The binder covers a face of the Tir chaperone protein CesT from Pseudovibrio where a helix lies beside a group of strands. This surface offers leucines on the helix, exposed backbone along a strand edge, and a patch of histidines and small residues, with charged loops around the rim.

Target sequence: MQFSSAIQSSLEAFANNMKIPFSPQMDGSLSYLLSQSGELTFTPVEGGNSVVVSLGRTTTGDQNSANEALLSRAGFKPEIGTNLHTGKSKDGTLHLAVLYEAGQLSPAKLEQTVDYLIGELSSL

Starting minibinder, 79 residues: MKVRKMTVTFRKPDGSEREIELLIAVDDDDPSMVMLFQVIEDDRFLPLGFRARREELEATLRRFGRLHGLEDPRIRIED

In silico complex, binder last:
Amino acid sequence: MQFSSAIQSSLEAFANNMKIPFSPQMDGSLSYLLSQSGELTFTPVEGGNSVVVSLGRTTTGDQNSANEALLSRAGFKPEIGTNLHTGKSKDGTLHLAVLYEAGQLSPAKLEQTVDYLIGELSSL
Amino acid sequence: MKVRKMTVTFRKPDGSEREIELLIAVDDDDPSMVMLFQVIEDDRFLPLGFRARREELEATLRRFGRLHGLEDPRIRIED
Repeated sequence: MQFSSAIQSSLEAFANNMKIPFSPQMDGSLSYLLSQSGELTFTPVEGGNSVVVSLGRTTTGDQNSANEALLSRAGFKPEIGTNLHTGKSKDGTLHLAVLYEAGQLSPAKLEQTVDYLIGELSSL
Repeated sequence: MKVRKMTVTFRKPDGSEREIELLIAVDDDDPSMVMLFQVIEDDRFLPLGFRARREELEATLRRFGRLHGLEDPRIRIED
């Protein structure tokens, strides 16, 4: 699955601004290791007409506390103007994600979203 | 809060089933709302939910499941 041209253009500009390669994997996704923050991933959904922006980080903390925090953090966030989705892998990796359609996306919005995800995940 | 396990079974485009595990809890501050997140079993994070009205849970899962090509959700909640 490939990103639509509008989403791809925003992602290419974002990657250029951040001086990171635009190198989609076989499934069309982009993944970057952020050394202090975790793994940043951009995943095409809905035939490439939407993108999931997600950040995942491993944790050694208490699992019940992590579950409650993830449940409490999910929902609409005024800081990004949309819903924050949360998740957890069975190995304890915490995930935060935001979903955008092509019309909601720009390089500036992507930068704002990544900064938001880094801050939210670090506070967990 | 009382956290419960929820399993949602979807139908995939090829006719097979996919099972997604979530954790769910009623919002202590607004009991008409449930909060949920996905327990991820492989590398595929599917942001299927976040908060929904209790009576709209199936419709919410159906809407977000369709973004990932998943249809016909069936819900099971465990204590």

All structures and binding outcomes here are computed, and none has been measured. Each design mutates the template, meaning the best binder so far, and is compared with it.

Q38L changes a glutamine in the binder's third strand whose backbone hydrogen-bonds to that of target K88. The Q38L form is predicted to grip the target far less tightly. No reliable binding arrangement emerges, and a backbone contact alone does not explain why the side chain matters.

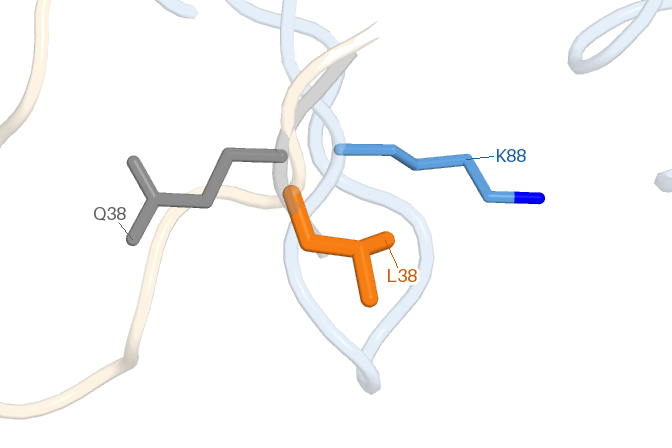
Q38L is laid onto the template's pose beside target K88, with the old side chain gray, the new one orange and the target blue. Here and below, any dashes link polar atoms that lie close in one sampled model; a bond that most other predictions lack is treated as absent in the text.

V39I enlarges the next residue along, which rests against target K90. Once it is made, the modelled interaction is strengthened, and this design becomes the template. Isoleucine keeps the same partner, and its extra carbon may cover more of the lysine's hydrocarbon stem.

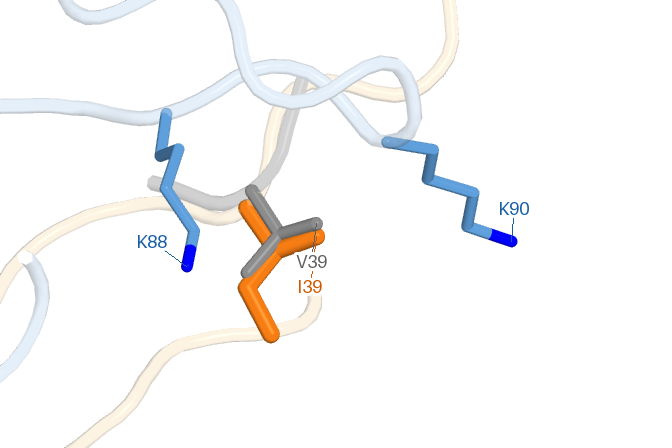
V39I is shown with target K88 and K90.

F45V replaces a binder loop ring that lies against target H85, T86, G87, H95 and A97. Following this mutation, the binder is expected to bind much more weakly. It cannot be placed with confidence, probably because valine is too short to span that patch.

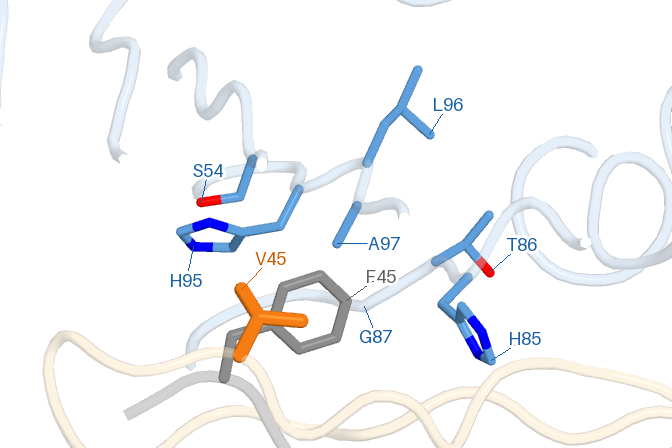
F45V is shown among target H85, T86, G87, H95 and A97.

M1G/L36T/L48F alters the binder's first residue, which touches target E68 and L71, along with strand residue L36, which grazes target L71, A74 and T86, and loop residue L48, which grazes target H85. Should these mutations be made, predicted recognition will deteriorate sharply. T36 and F48 remain marginal, while G1 has no stable contact. Lost methionine packing may contribute, but is not tested alone.

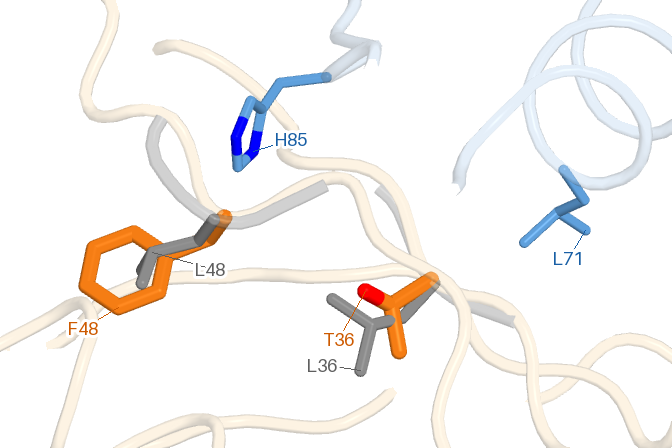
L36T and L48F are shown with target L71 and H85.

F37V shrinks a third-strand residue that contacts N67, L70 and L71 on the target helix and T86, G87 and K88 on the target strand. The F37V form grips more tightly in the prediction and becomes the template. Valine gives up N67 and K88, but binder A25 now reaches target L71, and binder L36 and G49 gain backbone hydrogen bonds to target T86. A smaller side chain may let the surrounding binder settle closer.

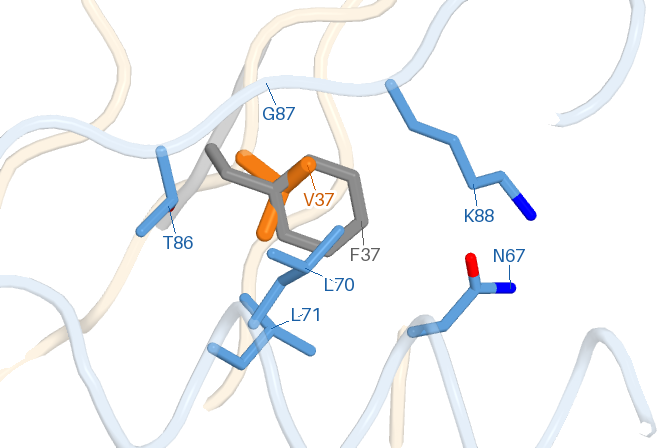
F37V is shown with target N67, L70, L71 and T86 to K88.

D28P/V37L/F64N changes that valine, a loop aspartate with no lasting target contact, and a helix phenylalanine that touches target H85. Once all three are made, the computed interaction is strengthened, and they are carried forward. L37 regains target N67, while P28 and N64 have no steady partners. Binder R44 gains a hydrogen bond to target Q25, and binder F50 adds target A74 and G75. However, binder M1 and A25 leave target L71, and L36 loses its bond to target T86. Leucine may fill its site better, though no single mutation can take the credit.

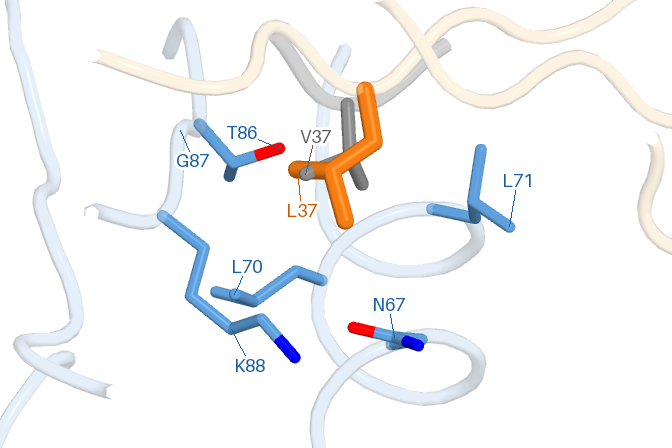
V37L is shown with target N67, L70, L71 and T86 to K88.

L37F/E41D/L67N restores the ring between the target's helix and strand, shortens a loop glutamate salt-bridged to target K90, and replaces a helix leucine touching target E46. Following these mutations, predicted binding is far weaker. No dependable complex forms in the model. Crowding at position 37 would fit the earlier preference for valine, and aspartate may reach the lysine less easily.

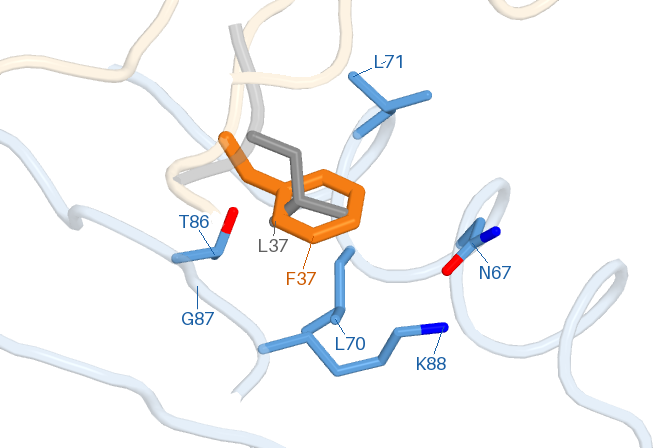
L37F is shown with target N67, L70, L71 and T86 to K88.

I40Q/F45M/L46G replaces the F45 ring, a loop leucine that skims target T43 and V45, and third-strand I40, which contacts target G87, K88 and H95 and pairs with the K88 backbone. With this set, recognition is expected to deteriorate greatly. The binder's placement becomes uncertain, plausibly because neighboring hydrophobic contacts are disturbed together.

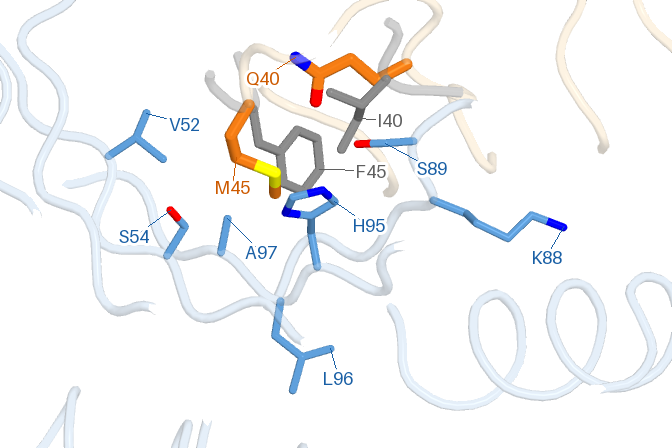
F45M and I40Q are shown with target V52, K88, S89, H95 and A97.

I40D/R44N/F45V changes the same hydrophobic pair plus loop residue R44, which hydrogen-bonds to target Q25 and S29, forms a salt bridge with D27 and touches T43. This form is predicted to grip far less tightly. It has no trustworthy pose. F45V was already damaging alone, so the cost of the other two is unclear.

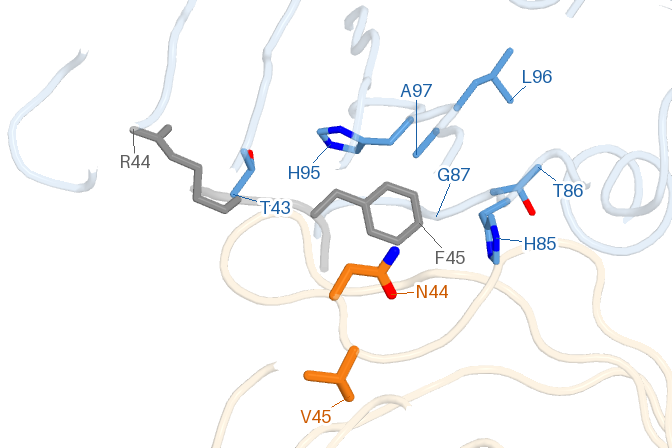
F45V and R44N are laid onto the template's pose near target T43, H85, H95 and A97.

Q38T returns to the glutamine paired with the backbone of target K88. Once it is made, the modelled interaction is undermined. Threonine keeps that pairing and adds another with target T86, while binder R51 bonds to the backbone of target S72 and A74. These contacts do not explain the decline: extra hydrogen bonds need not make a better design.

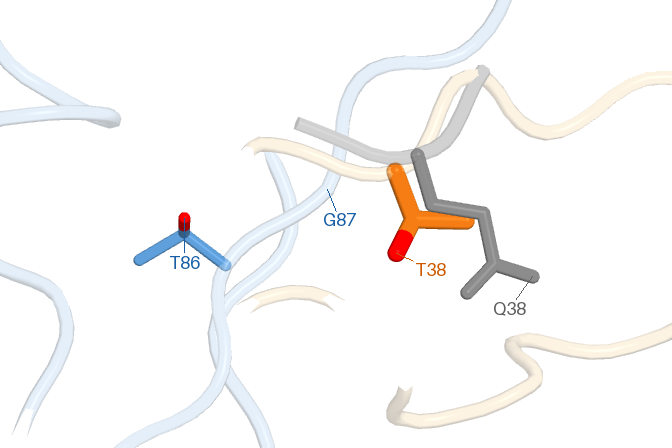
Q38T is shown with target T86 and G87.

F50S removes a binder loop ring lying across target A74, G75, N83 and H85. Following F50S, the binder is computed to bind much more weakly. Serine holds no steady contact and the binder shifts, with Q38 gaining a backbone bond to target T86 and R44 losing target Q25. The ring probably helps seat the loop.

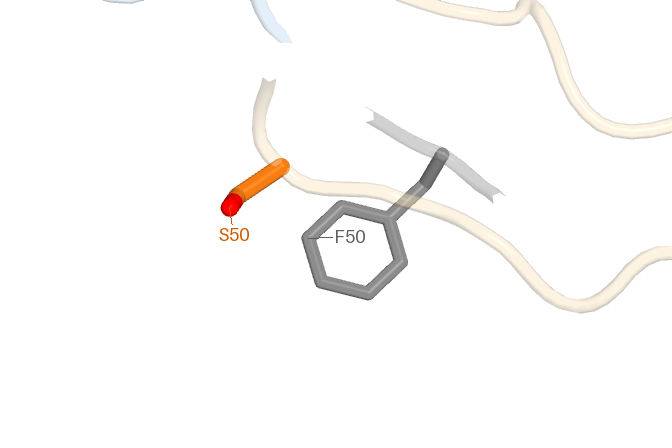
F50S is shown with the old binder laid onto the new pose and no target residue close enough to draw.

E21K/I40V/F45L reverses a second-strand charge at the fringe of target K90 and trims both hydrophobic residues that meet target G87 and H95. Should it be made, predicted recognition will deteriorate severely. V40 and L45 keep their partners and even add target S89 and L96, respectively. But K21 puts a positive charge near target K90, which loses its contacts with binder I39 and E41. Repulsion is a plausible cause, although the smaller side chains may also matter.

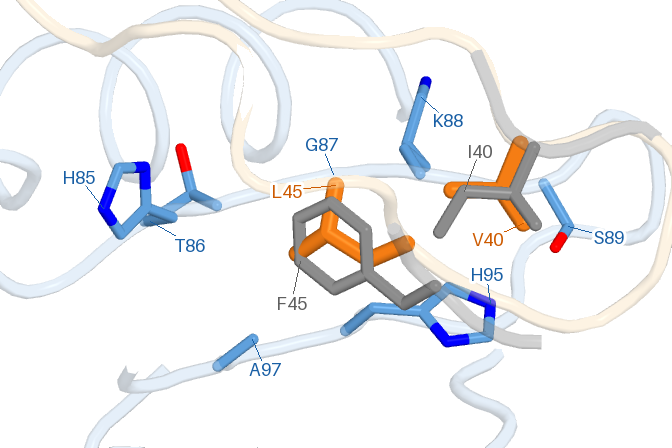
F45L and I40V are shown with target H85 to S89, H95 and A97.

L37E puts an acid in place of the leucine touching target N67, L70, L71, T86 and G87. The L37E form is expected to grip far less tightly. Glutamate hydrogen-bonds to the backbone of target L71 but loses T86, and the binder moves, separating its R44 from target Q25, S29 and T43. Burying a charge beside leucines likely costs more than the new bond repays.

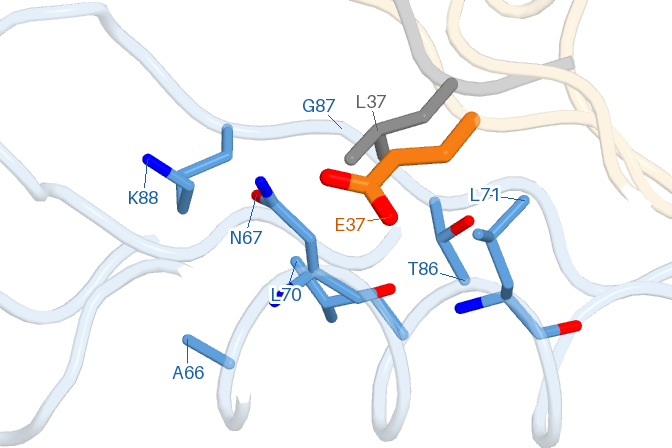
L37E is shown with target N67, L70, L71 and T86 to K88.

F50G deletes the side chain that covers target A74, G75, N83 and H85. Once it is made, the predicted interaction is undermined, though less drastically than with serine. Glycine only brushes A74 and H85, while binder R51 picks up target G75 and R44 loses target Q25. Both substitutions suggest that the ring's coverage matters, and the R51 contact may soften the loss here.

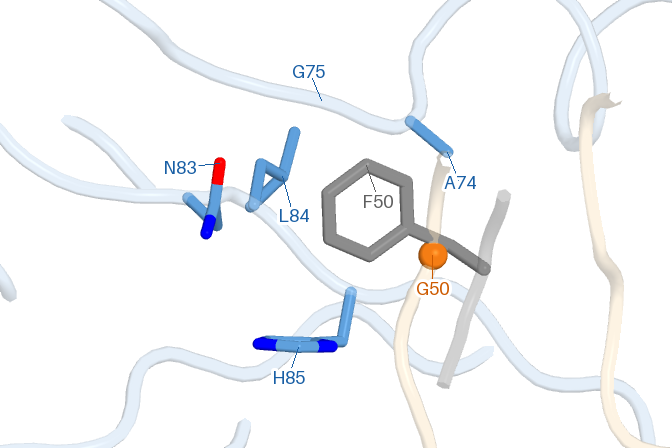
F50G is shown with target A74, G75 and N83 to H85.

Q38H/I39T/I40D rewrites the binder strand where it meets target G87, K88, K90 and H95. Following these mutations, modelled binding is far weaker. H38 retains its backbone bond, but T39 and D40 hardly reach the target. In the shifted pose, binder P47 and G49 gain backbone hydrogen bonds, while E41 and R44 lose their salt bridges. Polar residues seem poor substitutes for the two isoleucines.

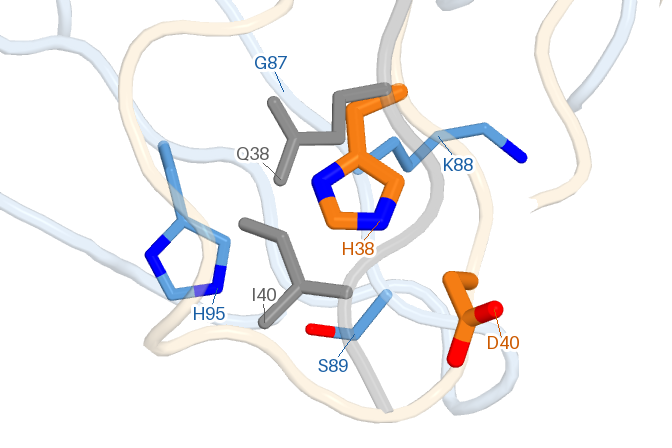
I40D and Q38H are shown with target G87, K88, S89 and H95.

M35D/L36M/I40E changes third-strand M35, which leans on target L71, its neighbor L36, which grazes that leucine, and I40 beside target G87, K88 and H95. With these mutations, computed recognition deteriorates greatly. No convincing bound arrangement is found, perhaps because two acids now occupy sites suited to nonpolar packing.

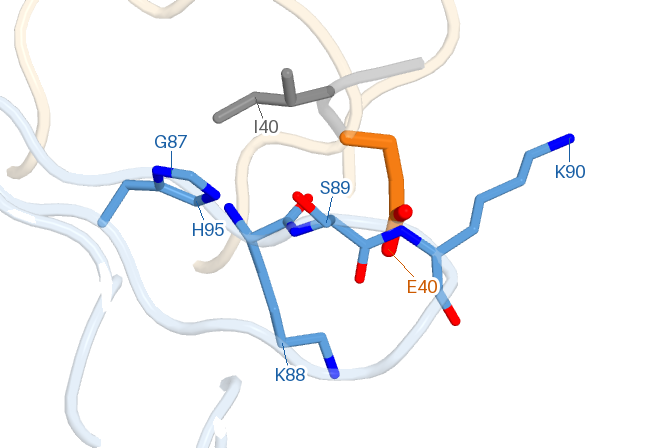
I40E is laid onto the template's pose near target G87 to K90 and H95.

The best design in the series carries D28P/F37L/V39I/F64N relative to the start. It is predicted to bind far better, with a confidently modelled interface.

Final sequence: MKVRKMTVTFRKPDGSEREIELLIAVDPDDPSMVMLLQIIEDDRFLPLGFRARREELEATLRRNGRLHGLEDPRIRIED

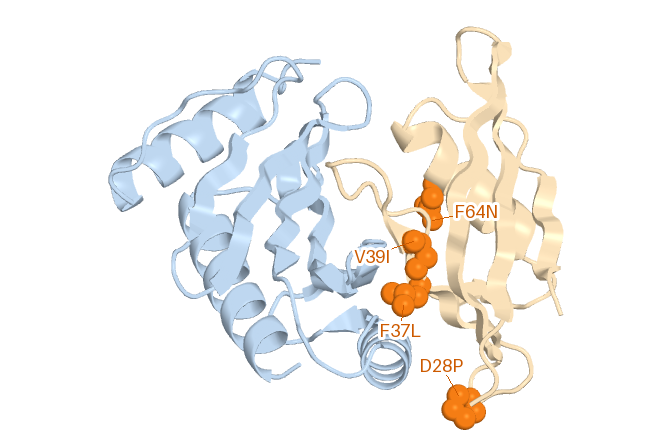
The final complex shows the target in pale blue and the binder in pale orange, with side chains that differ from the start as orange spheres.

The predictions favor a binder whose third strand pairs with the backbone of target K88 through positions 38 and 40, with glutamine preferred over leucine or threonine at 38. They favor an aliphatic residue, leucine or valine, at 37 against target L70 and L71, and isoleucine at 39 against target K90. Phenylalanines at 45 and 50 cover the surface around target H85, and each single mutation that shrinks them lowers predicted binding.

The favored design also keeps hydrophobic M35 and I40, with salt bridges from E41 to target K90 and from R44 to target D27, although these positions are varied only in combination. The predictions argue against acids at binder positions 35, 37 and 40, small residues in place of the two loop rings and, more tentatively, a positive charge beside target K90.